# Nanobody variants against EutN

A phenylalanine on a helix is the landmark of this site on the bacterial ethanolamine utilization protein EutN. A glutamate and an arginine follow it along the helix, and the site extends across largely hydrophobic strands to the C-terminal tail.

Target sequence: MVIGRLIGSIWATNKYEELDGMKLMRVEVLTGIDAGKQIVCIDTISAGMGERVLVTTGSSAYQFVRERFQKNAPVDAVIVGIIDEDVSL

Starting nanobody (VHH): QVQLVESGGGLVQPGGSLRLSCAASGFTFKGLFMTWVRQAPGKGPEWIAVITDFGLDIRTDSTKGRFTISRDNAKNTLYLQMTSLKPEDTALYYCAKIRISRDQGSYRGPGTQVTVSS

All complexes here are modeled, and the outcomes drawn from them are predictions, not measurements. Each variant is made from the current lead, the best design so far, and compared with it. Residues are numbered sequentially along each chain, not by an antibody scheme.

## 1. Ile58Leu

Ile58Leu, in CDR2, reduces predicted binding. The isoleucine rests against target Met1 and Thr56, whereas the leucine variant cannot be placed reliably. Since the two side chains are equal in size, the position of the branch probably matters.

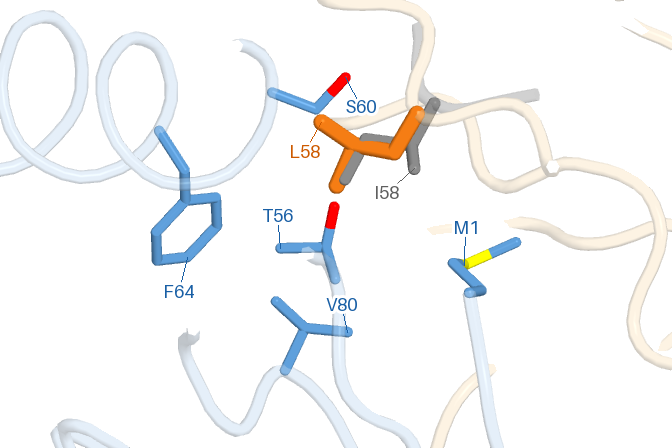
Ile58Leu near target Met1 and Thr56, with the old side chain gray, the new one orange and target residues blue. Here and below, any dashes link polar atoms that lie close in one sampled model; only those that persist from model to model count as bonds in the text.

## 2. Ser101Asn

With Ser101Asn in CDR3, predicted binding is essentially unchanged. Either polar side chain only grazes target Ile82. Binder Ile98 gains a contact with target Gly81, to no evident benefit, and serine stays.

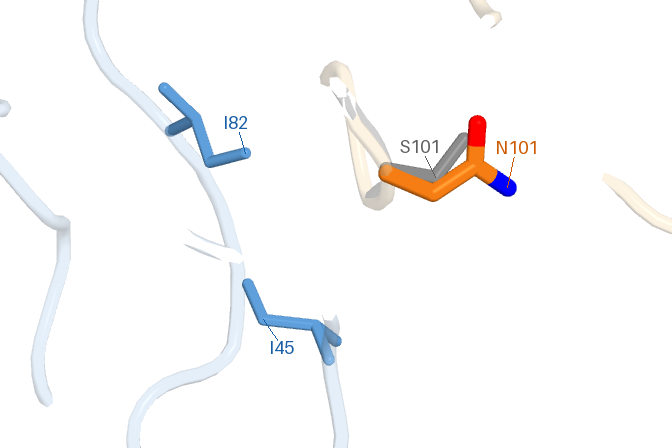
Ser101Asn beside target Ile45 and Ile82.

## 3. Ile58Val

The CDR2 change Ile58Val scores far below the current lead, and no dependable binding mode emerges. Valine keeps isoleucine's branching but is a carbon shorter, so it may fail to fill the space against target Met1 and Thr56.

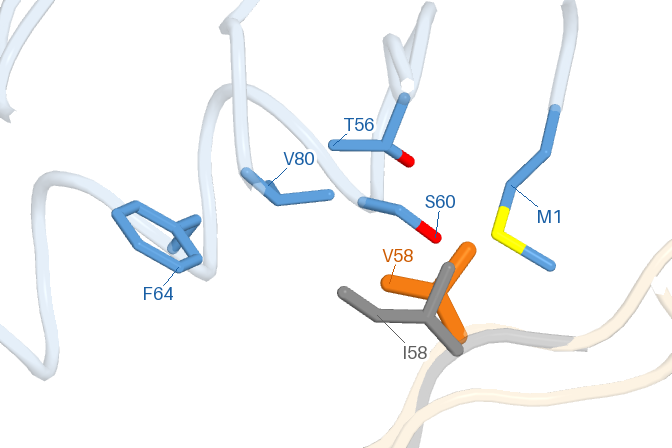
Ile58Val laid onto the earlier pose, near target Met1 and Thr56.

## 4. Arg102Lys

Arg102Lys, in CDR3, scores about level and is not kept. Both side chains are positive and only skim the target around Gly48, Glu51 and Ile82, which may leave little to distinguish them.

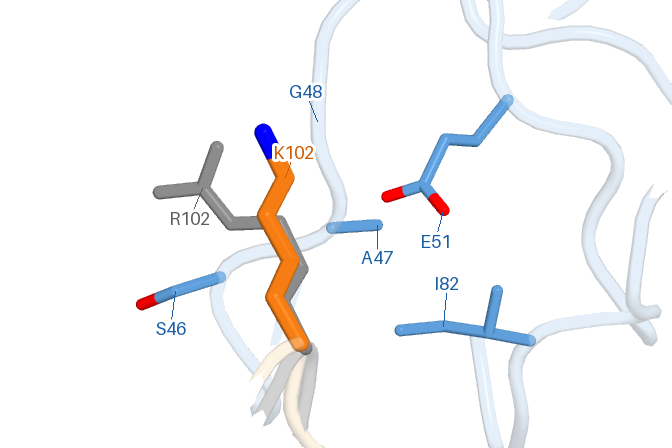
Arg102Lys with target Gly48, Glu51 and Ile82.

## 5. Arg99Trp

Arg99Trp, in CDR3, makes a far poorer predicted binder. The arginine forms salt bridges with target Glu51 and Asp84 and lies against Ile82, with which it shares a backbone hydrogen bond. The variant has no trustworthy placement, plausibly because a bulky, neutral indole cannot replace those charge pairs.

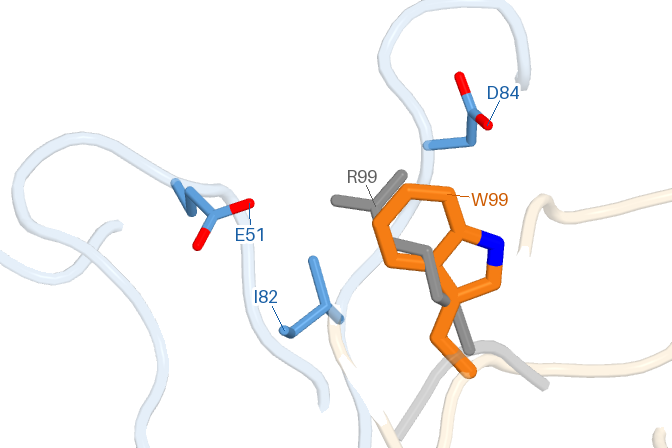
Arg99Trp among target Glu51, Ile82 and Asp84.

## 6. Phe54Tyr

Predicted binding is greatly reduced by Phe54Tyr in CDR2. The phenylalanine sits against Phe64, Glu67 and Arg68 of the target helix. Tyrosine's added hydroxyl might be hard to accommodate there, but the modeled complex is too uncertain to show a cause.

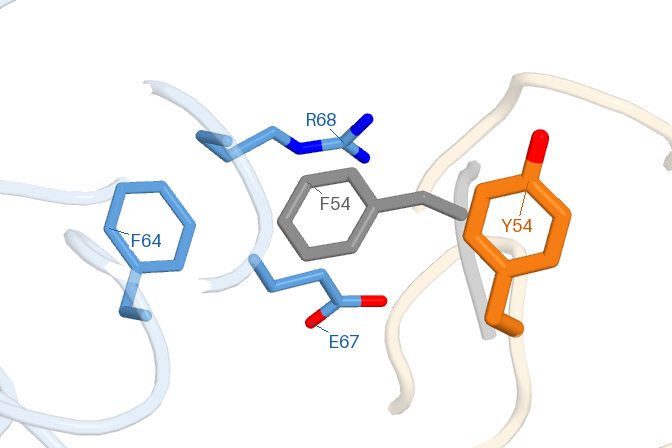
Phe54Tyr beside target Phe64, Glu67 and Arg68.

## 7. Asp53Arg

Asp53Arg, in CDR2, is predicted to destabilize the complex severely. The aspartate forms a salt bridge with target Arg68, and reversing its charge likely turns attraction into repulsion. The variant finds no convincing position on the target.

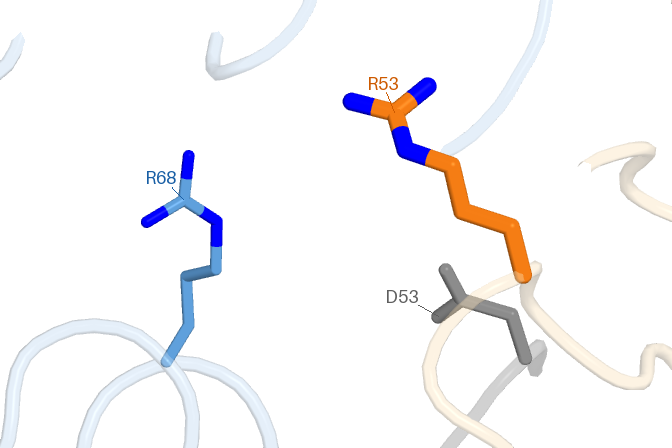
Asp53Arg next to target Arg68.

## 8. Ile100Gln

Ile100Gln, in CDR3, improves predicted binding and becomes the current lead. Isoleucine only brushes target Ile45 and Val80; glutamine does the same and just reaches Ile82. A polar amide may suit this loosely packed spot, though such faint contacts do not explain the gain.

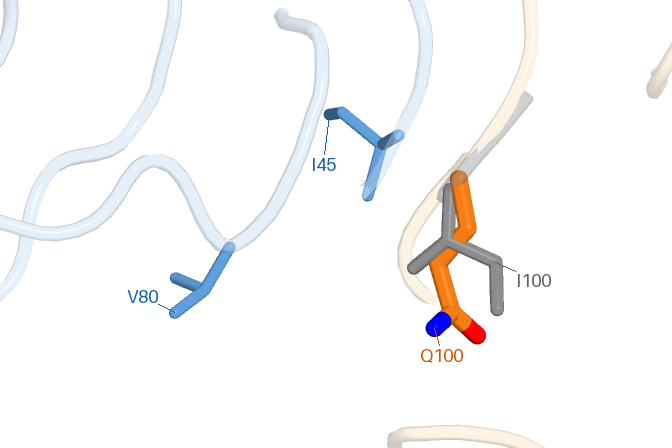
Ile100Gln near target Ile45 and Val80.

## 9. Arg102Lys

On the Gln100 background, Arg102Lys leaves predicted binding about the same. The CDR3 arginine now lies against target Gly48 and Glu51, while lysine makes only glancing contact with Ser46, Glu51 and Ile82. The closer fit apparently adds little, and arginine remains.

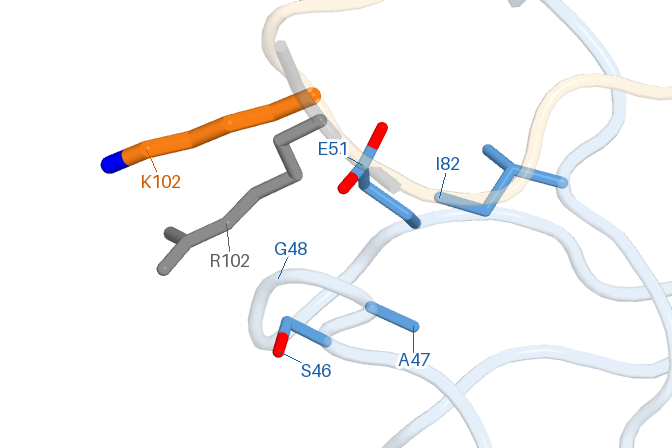
Arg102Lys with target Ser46, Gly48, Glu51 and Ile82.

## 10. Thr52Trp

Thr52Trp, in CDR2, scores below the current lead. Tryptophan meets target Phe64 as threonine does, but the nanobody shifts, presumably to make room. Binder Trp47 loses target Leu54 and Ile83, and binder Val50 loses target Met1. New contacts from binder Phe33 and Pro45 do not appear to compensate.

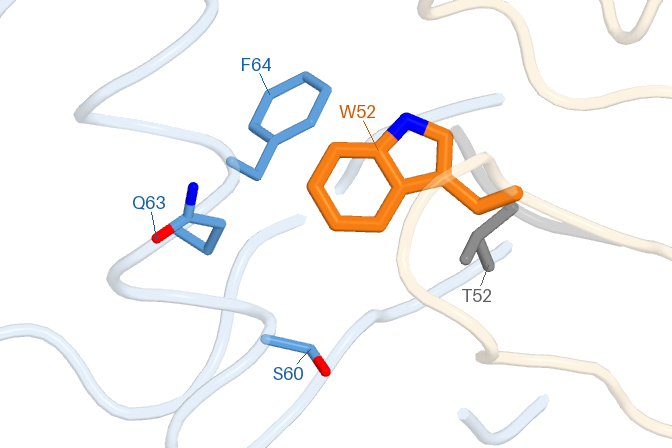
Thr52Trp near target Ser60, Gln63 and Phe64, with the old binder laid onto the new pose.

## 11. Gln100Tyr

The CDR3 variant Gln100Tyr is a much poorer predicted binder. Tyrosine still grazes target Ile45 and Val80 but approaches Arg68 in place of Ile82, and binder Arg102 comes away from target Gly48. The rigid ring may disturb the loop, although these small differences hardly account for so large a drop.

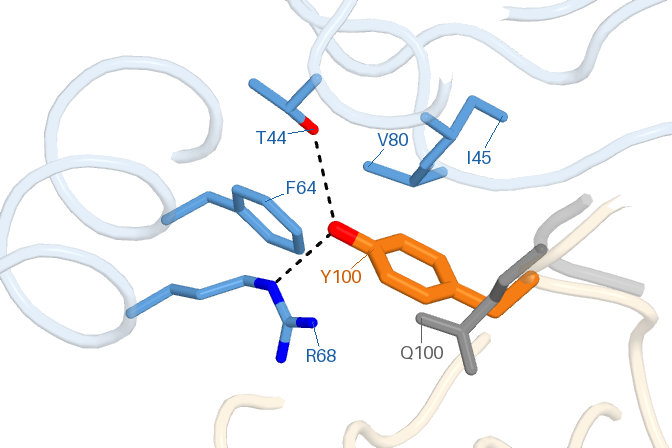
Gln100Tyr among target Ile45, Arg68 and Val80.

## 12. Asp57Thr

Asp57Thr, in CDR2, is predicted to stabilize the complex and is carried forward. Neither residue touches the target consistently, so the contacts offer no explanation. Removing a negative charge or altering the loop's preferred shape could act indirectly.

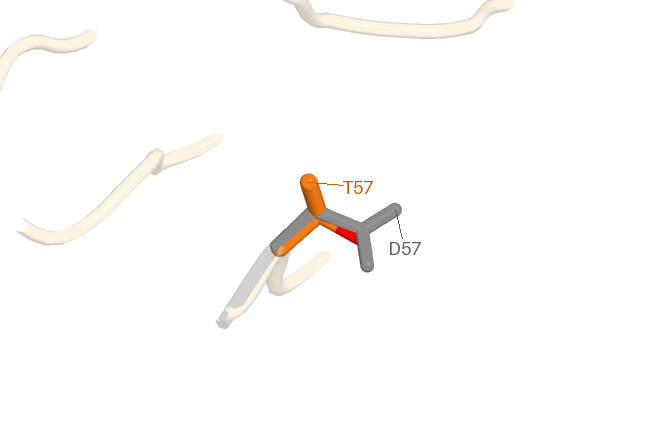
Asp57Thr, with no target residue close enough to draw.

## 13. Phe54Arg

Predicted binding is about unchanged by Phe54Arg in CDR2, so phenylalanine stays. Arginine gives up the ring's contact with target Phe64 and brings a positive charge near Arg68, but it still lies along Glu67 and hydrogen-bonds to its backbone. Binder Thr52 also gains a hydrogen bond to that glutamate, while binder Asp53 comes near its like charge. Gains and losses may cancel.

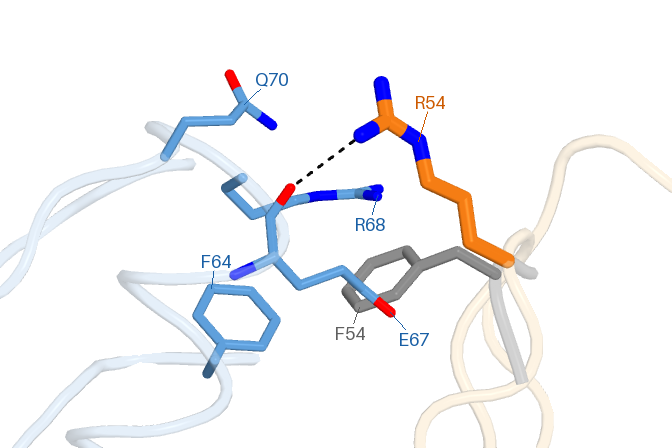
Phe54Arg beside target Phe64, Glu67 and Arg68.

## 14. Ile58Leu

Made next to Thr57 in CDR2, Ile58Leu gives a poorer predicted binder. The nanobody moves, and leucine keeps target Met1 but trades Thr56 and Ser60 for Val2 and Ile3. Binder Phe33 slides from target Phe64 to Leu54 and Val80, and binder Trp47 loses target Leu54 and Ile83. Isoleucine's shape seems to help seat the whole interface.

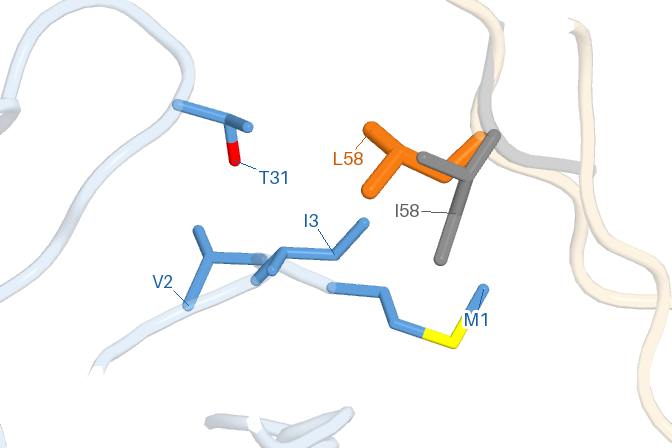
Ile58Leu near target Met1, Val2 and Ile3, with the old binder laid onto the new pose.

## 15. Phe29Ile

Phe29Ile, in CDR1, scores above the current lead and replaces it. Neither side chain has a lasting target contact. Elsewhere, binder Gln100 gains a hydrogen bond to the backbone of target Val80, and binder Arg102 leaves target Gly48. The smaller residue may repack the nanobody and let CDR3 settle differently.

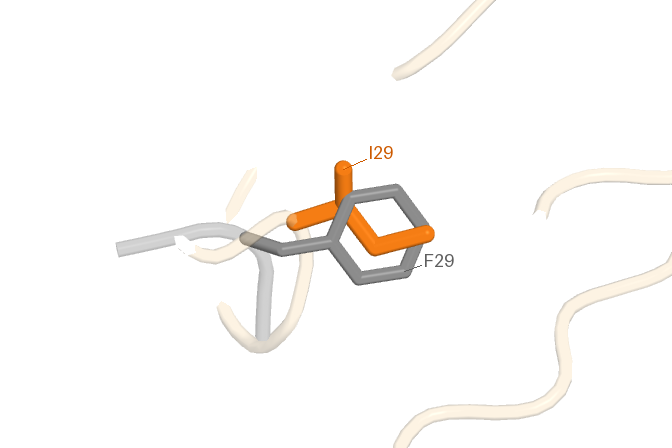
Phe29Ile, with no target residue near enough to show.

## 16. Arg99Phe

Arg99Phe, in CDR3, sharply reduces predicted binding. Phenylalanine preserves both the backbone hydrogen bond and the packing with target Ile82, but it cannot form the salt bridge to Asp84. Together with the tryptophan result, this suggests that the positive charge is what an aromatic ring fails to supply.

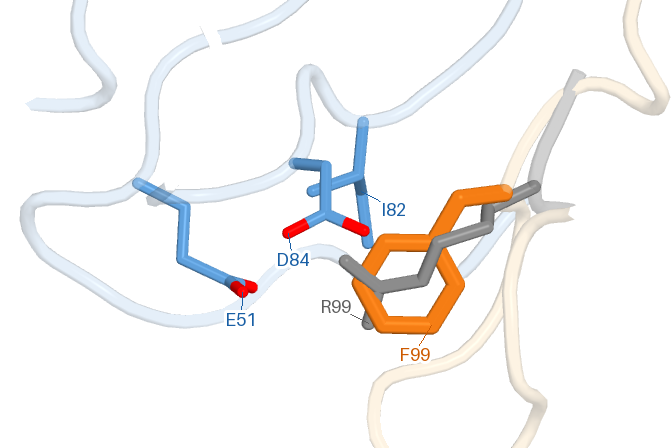
Arg99Phe among target Glu51, Ile82 and Asp84.

## 17. Ser106Leu

Ser106Leu, in CDR3, makes no clear difference to predicted binding and is not adopted. Serine's hydrogen bond to target Asp84 gives way to simple packing, and binder Arg99 no longer rests on target Ile82. The hydrogen bond appears replaceable.

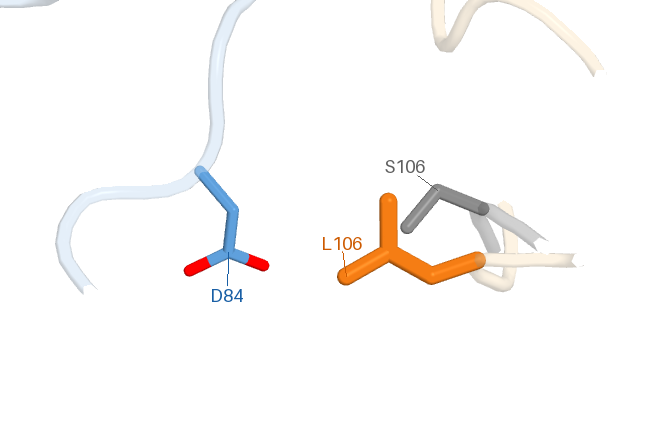
Ser106Leu next to target Asp84.

## 18. Val50Ile

The CDR2 change Val50Ile scores on a par with the current lead, which keeps valine. Isoleucine retains target Met1 and also reaches Leu54. There seems to be room for the extra carbon but little reward for it.

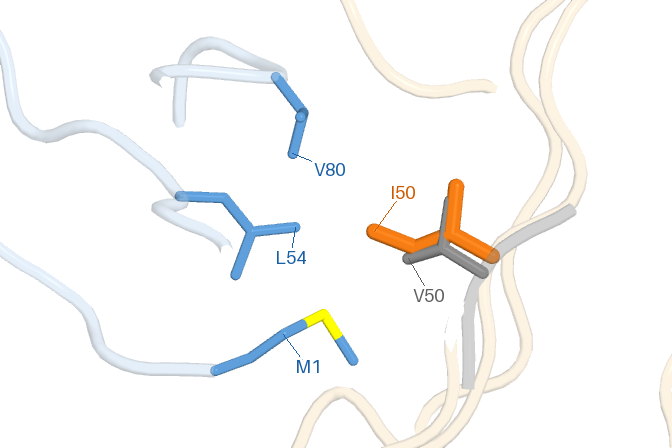
Val50Ile near target Met1, Leu54 and Val80.

## 19. Ser106Tyr

With Ser106Tyr in CDR3, predicted binding is roughly unchanged, and serine is retained. Tyrosine leans on target Asp84 instead of hydrogen-bonding to it. Binder Trp47 picks up target Val87 and binder Arg102 regains target Gly48, with no net advantage.

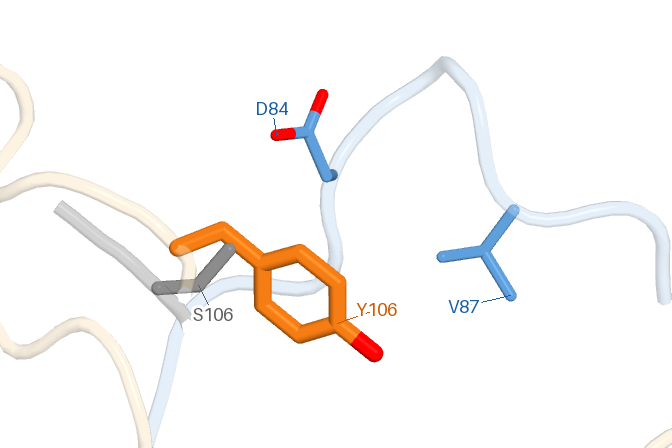
Ser106Tyr beside target Asp84 and Val87.

## The top-ranked design

The best design carries Phe29Ile, Asp57Thr and Ile100Gln. It is a far better predicted binder than the start, and its interface is modeled with confidence.

Final sequence: QVQLVESGGGLVQPGGSLRLSCAASGFTIKGLFMTWVRQAPGKGPEWIAVITDFGLTIRTDSTKGRFTISRDNAKNTLYLQMTSLKPEDTALYYCAKIRQSRDQGSYRGPGTQVTVSS

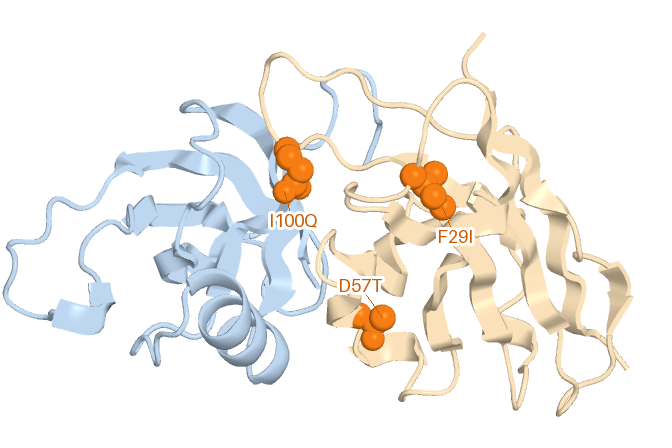
The whole final complex, with the target pale blue, the binder pale orange and the side chains changed by Phe29Ile, Asp57Thr and Ile100Gln as orange spheres.

## What EutN wants from a binder

Along the target stretch from Val80 to Asp84, the predictions favor a CDR3 that offers a positive charge and hydrogen bonds to the target backbone. Binder Arg99 pairs with target Asp84 and bonds to Ile82, and both aromatic replacements fare far worse. At binder position 100, glutamine, which can bond to target Val80, is preferred to isoleucine or tyrosine.

At the target helix, they favor an acidic binder residue 53 opposite target Arg68, with binder Phe33, Thr52, Phe54 and Leu56 gathered around target Phe64. Position 54 accepts phenylalanine or arginine but not tyrosine. Charge reversal at 53 and tryptophan's bulk at 52 are best avoided.

On the hydrophobic surface, the models prefer isoleucine to leucine or valine at binder position 58, against target Met1 and Thr56. The nanobody framework adds Trp47 over target Ile3, Leu54 and Ile83, and Pro45 against the tail, though neither is varied here. Both variants that shift the nanobody and pull Trp47 off target Leu54 and Ile83 score lower.

Binder positions 50, 101, 102 and 106 tolerate the changes tried, without gain. Away from direct contact, the predictions favor binder Ile29 and Thr57, perhaps because they support the loops that meet the target.